Interviewer: The target is a tyrosine-type recombinase/integrase from Mycobacterium, possibly a single domain of it. The site spans loops, strands and helical residues, and the binder is an antibody Fv.

Target sequence: YPKQPPRPAGDDVWQAALAKADRRIELMIRLAGEAGLRRAEAAQAHTGDLMDGGLLLVHGKGGKRRIVPISDYLAALIRDTPHGYLFPNGTGGHLTAEHVGKLVSRALPGDAT

Starting Fv: VH: EVKLQESGGGLVQPGGSLKLSCATSGFTFSYYEMYWVRQTPEKRLEWVAYINPDGDQKYYPDTVKGRFTISRDNAKNTLYLQMSRLKSEDTAMYYCARGEGTFGMDYWGQGTTVTVSS VL: DIVLTQSPSSLSASLGDTITITCHASQNIWIFVSWYQQKPGNIPKLLIYKASNLQTGVPSRFSGSGSGTGFTLTISSLQPEDIATYYCQQDFDYPSTFGGGTKLEIK

Predicted complex (target, then binder):
């Protein structure tokens, strides 16, 4: 399972982490926290998965897919991303689920520092 | 120019094995998802394998799962299909095809024929 | 598995006609349908992706529409080179599946 959703008492800390995150880390955090993607699902995310009406195609376990609603802000972040995987590995693929998990974990306060 | 060329088809007895290859050129192979699609003698199209750019995600329909293995060698720009325990219903023209997510399969090879005699 | 039912299975039409081919999905697949053309003796060629997007190099007389479970390929101003079998494909969920095809003949 991806990271736990933000706690109400941590809203200011959550927003501060997002304000300091680069675009890639912000996308990861929002896909996990706002859209509910698991780390493996976020790692596979592709600009072509964005649909009209604020919907995102999610690539789940075993090739099973689902459609999730996303915020206008997250949709705009995806639209501004160069065509391809949201998190490219530089050789044509995407970052591993473990790598995405580590990046997100290090960016969120209270669990690892 | 984008090119895909299959090879390795032929006549094989039931229970036999065959390895298909798909040589590619004219594009950055490692950036694309790749597929094997077969066309039966009745002209039905059937998807038989998927592999992502890194080669660590592979999917198959139940009709071939456990018998077929898709693989790729990004250094050689080549896609493979290892077929085992072949059955007469596997007789078809086998195509490799390039894809990107849900943008369809935009380039197809010429196909290689596999005939499984019963 | 998601079943795609194409209609009609075959069609005979005159040059210059406008024809439609339908593809019905057994469940909601949103817009994730592609259409392919296979001329006699040739390999399949992508025409339309995501229900309505025309692939580069495909003549504008081809168009696609639909969402949910019902999809249509329309060919206007039929030309002799449009003699082919047309297939729809869903790419919403694995296993990806194809329709049974529609064979188009020109009188």
């Amino acid at each position: 399972y991806p990271k736990q959703p933000p706690r109400p008492a941590g809203d200011d800390v959550w927003q501060a982490a997002l304000a300091k995150a680069d675009r890639r880390i912000e996308l990861m955090i929002r896909l996990a926290g706002e859209a509910g993607l698991r780390r493996a699902e976020a790692a596979q995310a592709h600009t072509g998965d964005l649909m009209d009406g604020g919907l995102l195609l999610v690539h789940g376990k075993g090739g099973k897919r689902r459609i999730v609603p996303i915020s206008d802000y997250l949709a705009a972040l995806i639209r501004d991303t160069p065509h391809g995987y949201l998190f490219p590995n530089g050789t044509g693929g995407h970052l591993t689920a473990e790598h995405v998990g580590k990046l997100v974990s290090r960016a969120l306060p209270g669990d690892a520092t | 120019e984008v090119k895909l060329q299959e090879s390795g088809g032929g006549l094989v007895q039931p229970g036999g094995s065959l390895k298909l290859s798909c040589a590619t050129s004219g594009f950055t192979f490692s950036y694309y998802e790749m597929y094997w699609v077969r066309q039966t003698p009745e002209k039905r199209l059937e998807w038989v394998a998927y592999i992502n750019p890194d080669g660590d995600q592979k999917y198959y329909p139940d009709t071939v799962k456990g018998r077929f293995t898709i693989s790729r060698d990004n250094a050689k720009n080549t896609l493979y299909l290892q077929m085992s325990r072949l059955k007469s219903e596997d007789t078809a023209m086998y195509y490799c095809a390039r894809g990107e997510g849900t943008f369809g399969m935009d380039y197809w090879g010429q196909g290689t024929t596999v005939t499984v005699s019963s | 598995d998601i079943v795609l039912t194409q209609s009609p299975s075959s069609l005979s039409a005159s040059l210059g006609d406008t024809i439609t081919i339908t593809c019905h999905a057994s469940q909601n697949i949103w817009i994730f349908v592609s259409w392919y053309q296979q001329k006699p003796g040739n390999i399949p060629k992508l025409l339309i992706y995501k229900a309505s997007n025309l692939q580069t190099g495909v003549p504008s007389r081809f168009s696609g529409s639909g969402s949910g479970t019902g999809f249509t390929l329309t060919i206007s101003s039929l030309q002799p080179e449009d003699i082919a079998t047309y297939y729809c494909q869903q790419d919403f969920d694995y296993p990806s599946t194809f329709g049974g095809g529609t064979k188009l003949e020109i009188k």

How do they meet?

Designer: VH faces target H46, H83 and the loop from N89 to H94, while VL covers a hydrophobic patch of target M51, L57 and I67. Binder residues carry a VH or VL label, and numbering is sequential along each chain. All structures and binding outcomes here are computed rather than measured.

Interviewer: What does VH P53->K do to the strength of the complex?

Designer: It is predicted to weaken it greatly. This CDR-H2 proline rests against target Y85, and with lysine no reliable binding pose emerges. A long, charged side chain may fit poorly where a compact ring shapes the loop. The starting design remains the template, meaning the best so far.

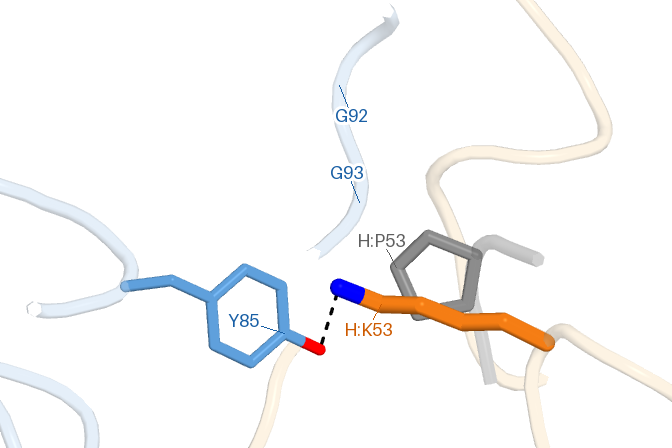
VH P53->K beside target Y85, G92 and G93, with the old side chain gray, the new one orange and target residues blue. In every panel, a dashed line is a polar contact in that particular model; the text goes by what most predictions agree on, which may be fewer bonds.

Interviewer: What would you expect VH Q57->K/VH G101->N to do to binding, if anything?

Designer: Probably strengthen it a great deal, so this variant becomes the template. In CDR-H2, lysine trades glutamine's hydrogen bond to target Q44 for one to target H94. In CDR-H3, where glycine has no lasting contact, asparagine lies against target H46 and G48 and hydrogen-bonds to target D49. VH P53 leaves target Y85, and VL D93 loses its salt bridge to target K64. The new contacts plausibly outweigh these losses, but neither edit can take sole credit.

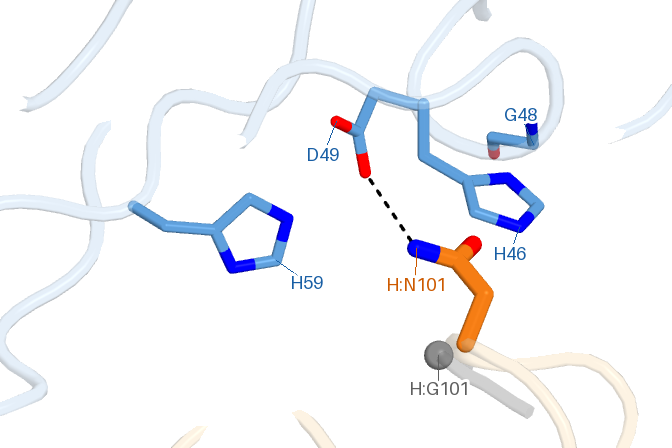
VH G101->N with target H46, G48, D49 and H59.

Interviewer: True or false: VH E33->D strengthens binding.

Designer: True, predicted binding improves, and the edit joins the template. This CDR-H1 side chain shortens by one carbon and keeps its charge. Both versions only graze target Y85, so the contacts don't explain the gain.

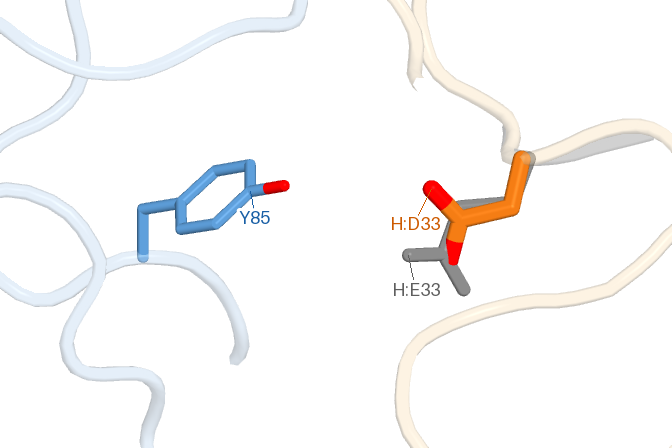
VH E33->D near target Y85.

Interviewer: How does VL D91->N affect the strength of the complex?

Designer: It weakens it sharply in the prediction. Either residue at this CDR-L3 position hydrogen-bonds to target R65 through its own backbone, and VL D93 and VL Y94 even gain interactions with target K64. The negative charge may matter near these basic residues, though the contacts don't account for the loss.

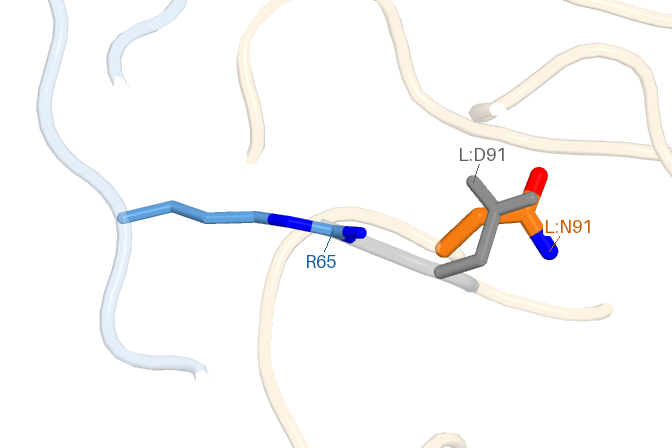
VL D91->N beside target R65.

Interviewer: What would you expect from VH E100->L?

Designer: Probably much weaker binding. The CDR-H3 glutamate nestles against target H46 and H83 and hydrogen-bonds to both. Leucine cannot make those bonds and only brushes target H46. VH N101 also loses its packing against target H46 and G48. New hydrogen bonds elsewhere, to target H59 and the backbone of target R65, apparently fail to compensate.

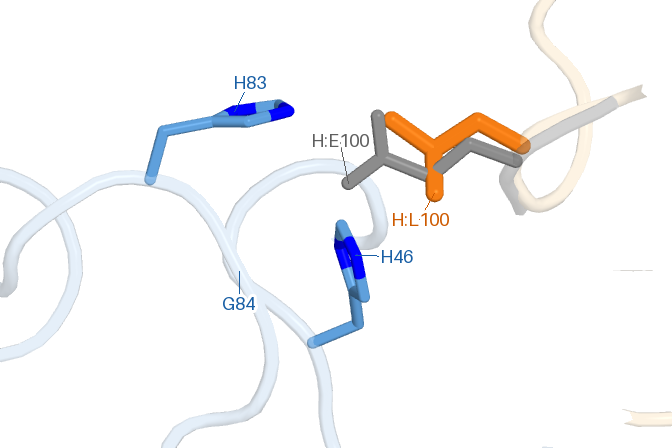
VH E100->L with target H46, H83 and G84.

Interviewer: True or false: VH Y31->D/VL Y94->F strengthens binding.

Designer: False; predicted binding gets far weaker. The CDR-H1 tyrosine covers target T91 and G92, which aspartate hardly reaches. In CDR-L3, phenylalanine keeps the contact with target G63 and adds target R65, whose backbone gains a hydrogen bond from VL D93. Lost packing on the target loop is a plausible cause, but the edits come together.

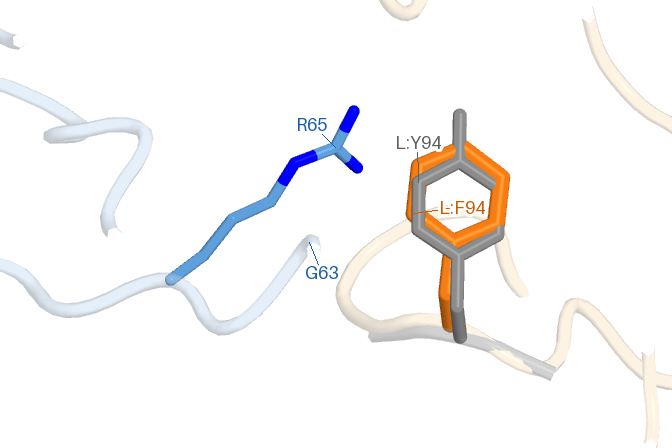
VL Y94->F with target G63 and R65.

Interviewer: What does VH N101->D do to the complex?

Designer: It is predicted to weaken it greatly. Aspartate still touches target H46 and finds a hydrogen bond to target H59, but loses the packing on target G48 and the bond to target D49. A negative charge now sits beside that target aspartate, so repulsion probably replaces a favorable amide contact.

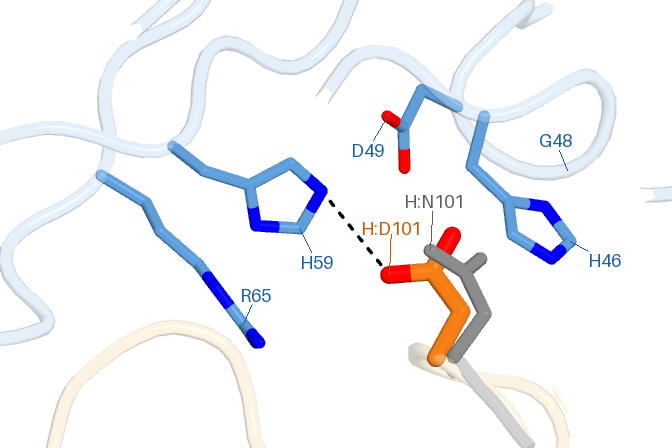
VH N101->D amid target H46, G48, D49, H59 and R65.

Interviewer: Tell me what you expect of VH Y59->G.

Designer: Probably weaker binding. This CDR-H2 tyrosine lies over target G62 and G63 and hydrogen-bonds to the latter's backbone. Target glycines leave the main chain exposed, which likely suits a flat ring. Without the side chain, the position holds no steady contact.

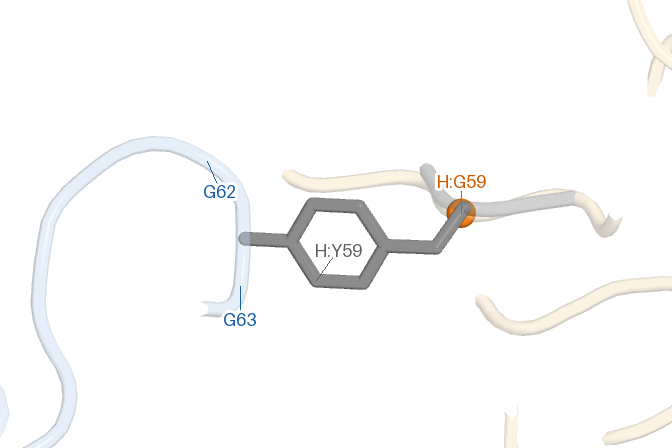
VH Y59->G opposite target G62 and G63.

Interviewer: True or false: VH P53->L/VL D91->E strengthens binding.

Designer: False; modelled binding gets much weaker. The template's proline touches target G92, whereas leucine meets target Y85 and G93. Hydrogen bonds from VH S30, VH D54 and VH K57 to that target loop disappear, while the VL glutamate keeps the backbone bond to target R65. Leucine's bulk may disturb the fit against the loop, although its effect isn't isolated.

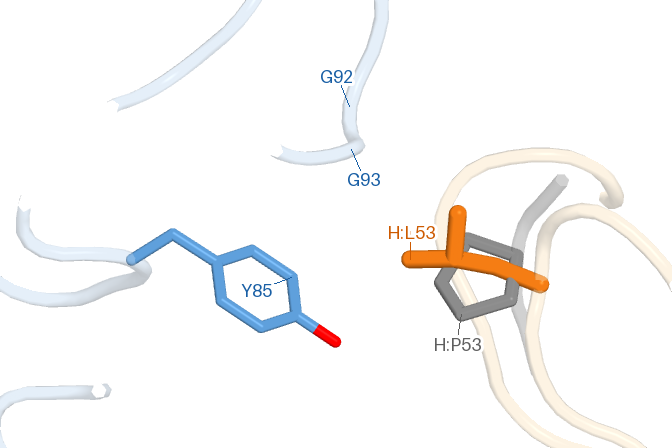
VH P53->L with target Y85, G92 and G93.

Interviewer: What does VH D54->N/VL W30->Y do to the strength of the complex?

Designer: It weakens it greatly, by prediction. The CDR-H2 asparagine keeps aspartate's hydrogen bond to target N89, but VH P53 loses target G92 and VH K57 loses target H94. In CDR-L1, tryptophan spans target M51, L55 and I67, while the smaller tyrosine misses the leucine. A looser CDR-H2, reduced hydrophobic coverage or both could be responsible.

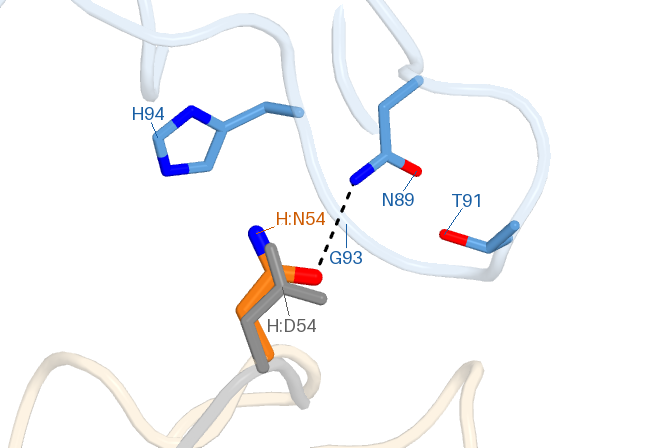
VH D54->N with target N89, T91, G93 and H94.

Interviewer: What would you expect VH F103->I to do, if anything?

Designer: Probably weaken binding a great deal. The CDR-H3 phenylalanine presses against target G48 and H83, and isoleucine makes no lasting contact. Hydrophobicity alone seems insufficient without the ring's reach and flat face.

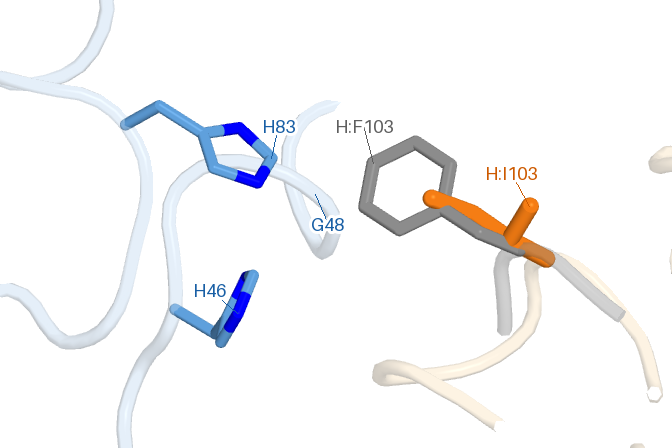
VH F103->I near target H46, G48 and H83.

Interviewer: True or false: VH F103->Y/VL Y94->F strengthens binding.

Designer: False; predicted binding is essentially unchanged, and the template stays. The VH ring still meets target G48 and H83, the VL ring still meets target G63, and VL D93 gains a hydrogen bond to the backbone of target R65. With both rings preserved, adding one hydroxyl and removing the other appears tolerable.

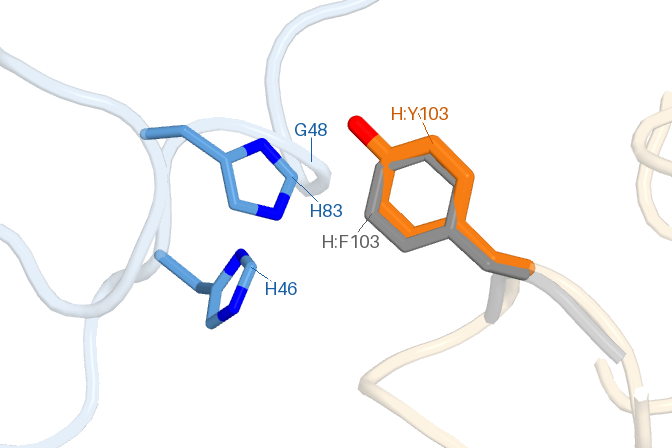
VH F103->Y near target H46, G48 and H83.

Interviewer: How does VH N101->D/VH F103->D affect the complex?

Designer: It is computed to weaken it greatly. VH D101 again bonds to target H59 and puts like charge beside target D49, while VH D103 loses the ring's contacts with target G48 and H83. The first edit is very damaging alone, so the second's share is uncertain.

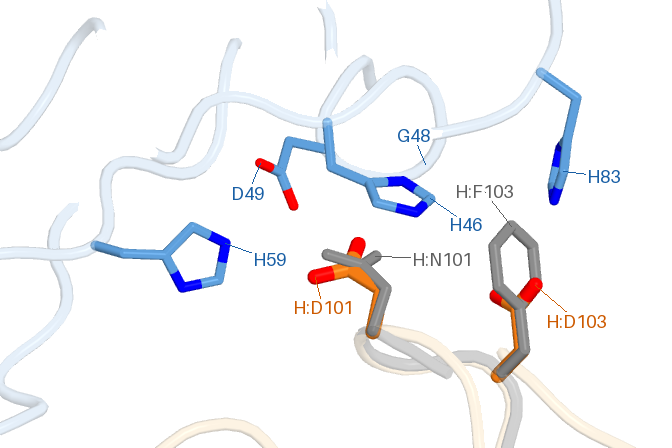
VH N101->D/VH F103->D with target H46, G48, D49, H59 and H83.

Interviewer: What do you expect VH S30->L to do to binding?

Designer: Probably weaken it. The CDR-H1 serine hydrogen-bonds to the backbone of target T91. Leucine leans on that threonine instead, and VH Y31 loses its own contact there. The new packing seems a poor exchange for a well-placed hydroxyl.

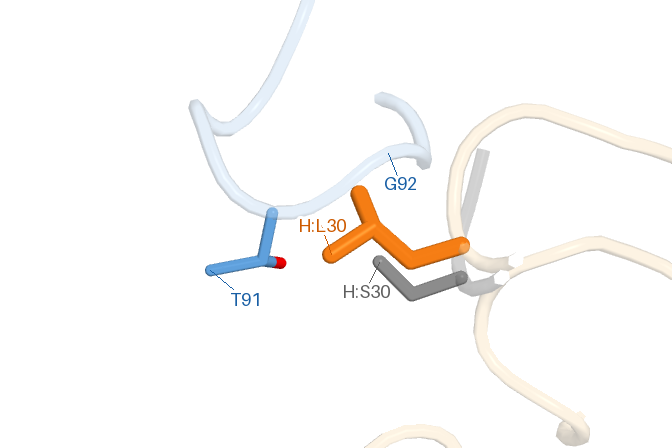
VH S30->L beside target T91 and G92.

Interviewer: True or false: VH E100->L/VL D91->E strengthens binding.

Designer: False; predicted binding gets far weaker. The template bonds to target H46, H83 and R65 from these positions, but the variant has no trustworthy pose from which to read contacts. The result agrees with the leucine edit alone and says little about the VL glutamate.

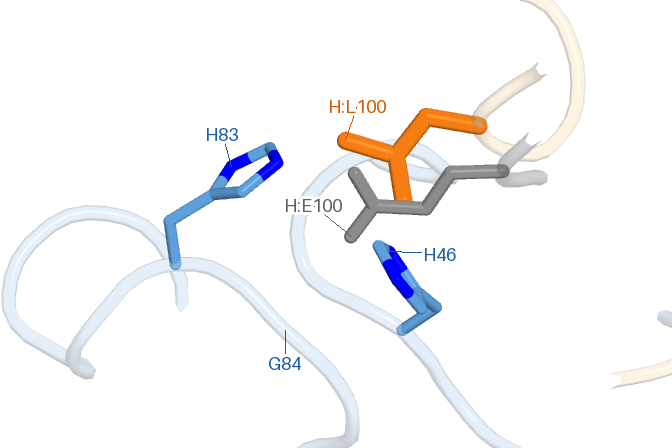
VH E100->L, from the paired variant, with target H46, H83 and G84.

Interviewer: What does VH Y31->R do to the strength of the complex?

Designer: Nothing notable in the prediction, so the template keeps tyrosine. Arginine retains the contact with target G92 and gives up target T91. Its long side chain may substitute for the ring, suggesting that this position need not be aromatic.

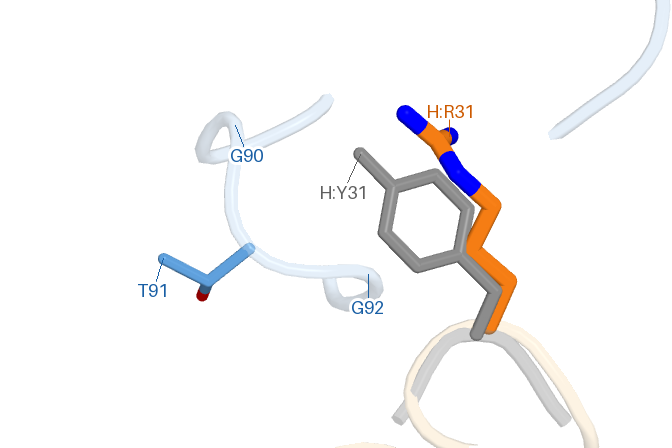
VH Y31->R with target G90, T91 and G92.

Interviewer: What would you expect from VH Y31->H/VL F32->R?

Designer: Probably much weaker binding. In the template, the tyrosine covers target T91 and G92, and the CDR-L1 phenylalanine sits on target M51 and L57. Placing a charge on that hydrophobic patch is a likely problem, but the variant has no dependable pose and neither edit is isolated.

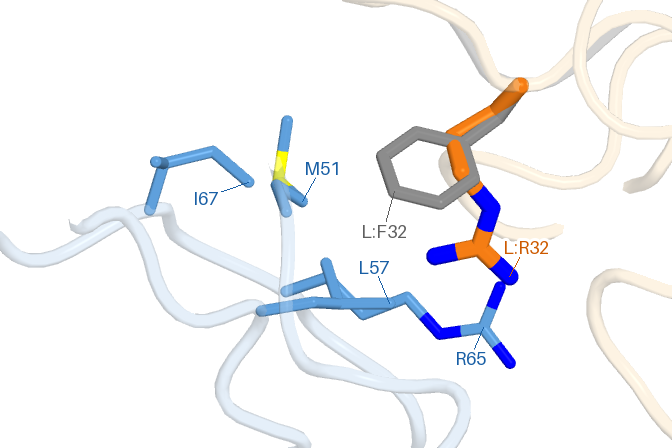
VL F32->R, with the variant laid onto the template's pose, near target M51, L57, R65 and I67.

Interviewer: Which design is best overall?

Designer: The one carrying VH E33->D/VH Q57->K/VH G101->N. It is predicted to bind far better than the start, with a confidently modelled interface.

Final Fv: VH: EVKLQESGGGLVQPGGSLKLSCATSGFTFSYYDMYWVRQTPEKRLEWVAYINPDGDKKYYPDTVKGRFTISRDNAKNTLYLQMSRLKSEDTAMYYCARGENTFGMDYWGQGTTVTVSS VL: DIVLTQSPSSLSASLGDTITITCHASQNIWIFVSWYQQKPGNIPKLLIYKASNLQTGVPSRFSGSGSGTGFTLTISSLQPEDIATYYCQQDFDYPSTFGGGTKLEIK

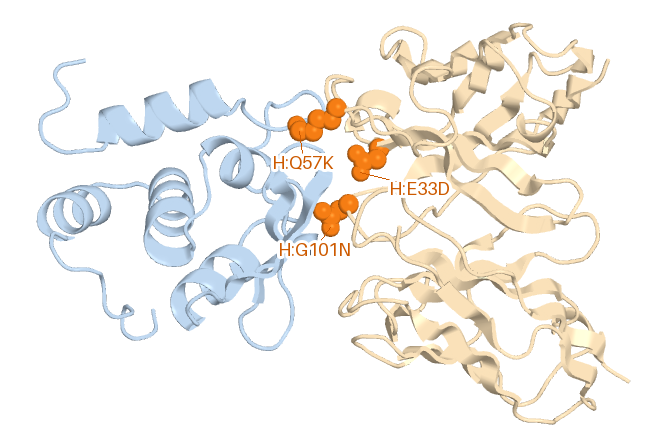
The whole final complex, with the target pale blue, the binder pale orange and side chains that differ from the start as orange spheres.

Interviewer: What does this target want from a binder?

Designer: In CDR-H3, the predictions favor VH E100 bonding to target H46 and H83, a neutral amide at VH 101 beside target D49, and an aromatic ring at VH 103. Along the target loop from N89 to H94, they favor the small hydroxyl of VH S30, tyrosine or arginine at VH 31, compact VH P53, and hydrogen bonds from VH D54 and VH K57. VH Y59 covers target G62 and G63, while VL W30, VL F32 and VL F92 lay aromatic rings over the hydrophobic patch. Aspartate is favored at VH 33 and VL 91, for reasons the contacts leave open.

The predictions argue against an acid beside target D49, leucine in place of hydrogen-bonding side chains, lysine at VH 53, and losing the rings at VH 59 or VH 103. On the evidence of paired edits only, they also discourage shrinking the VL aromatics over the hydrophobic patch or replacing them with charged residues.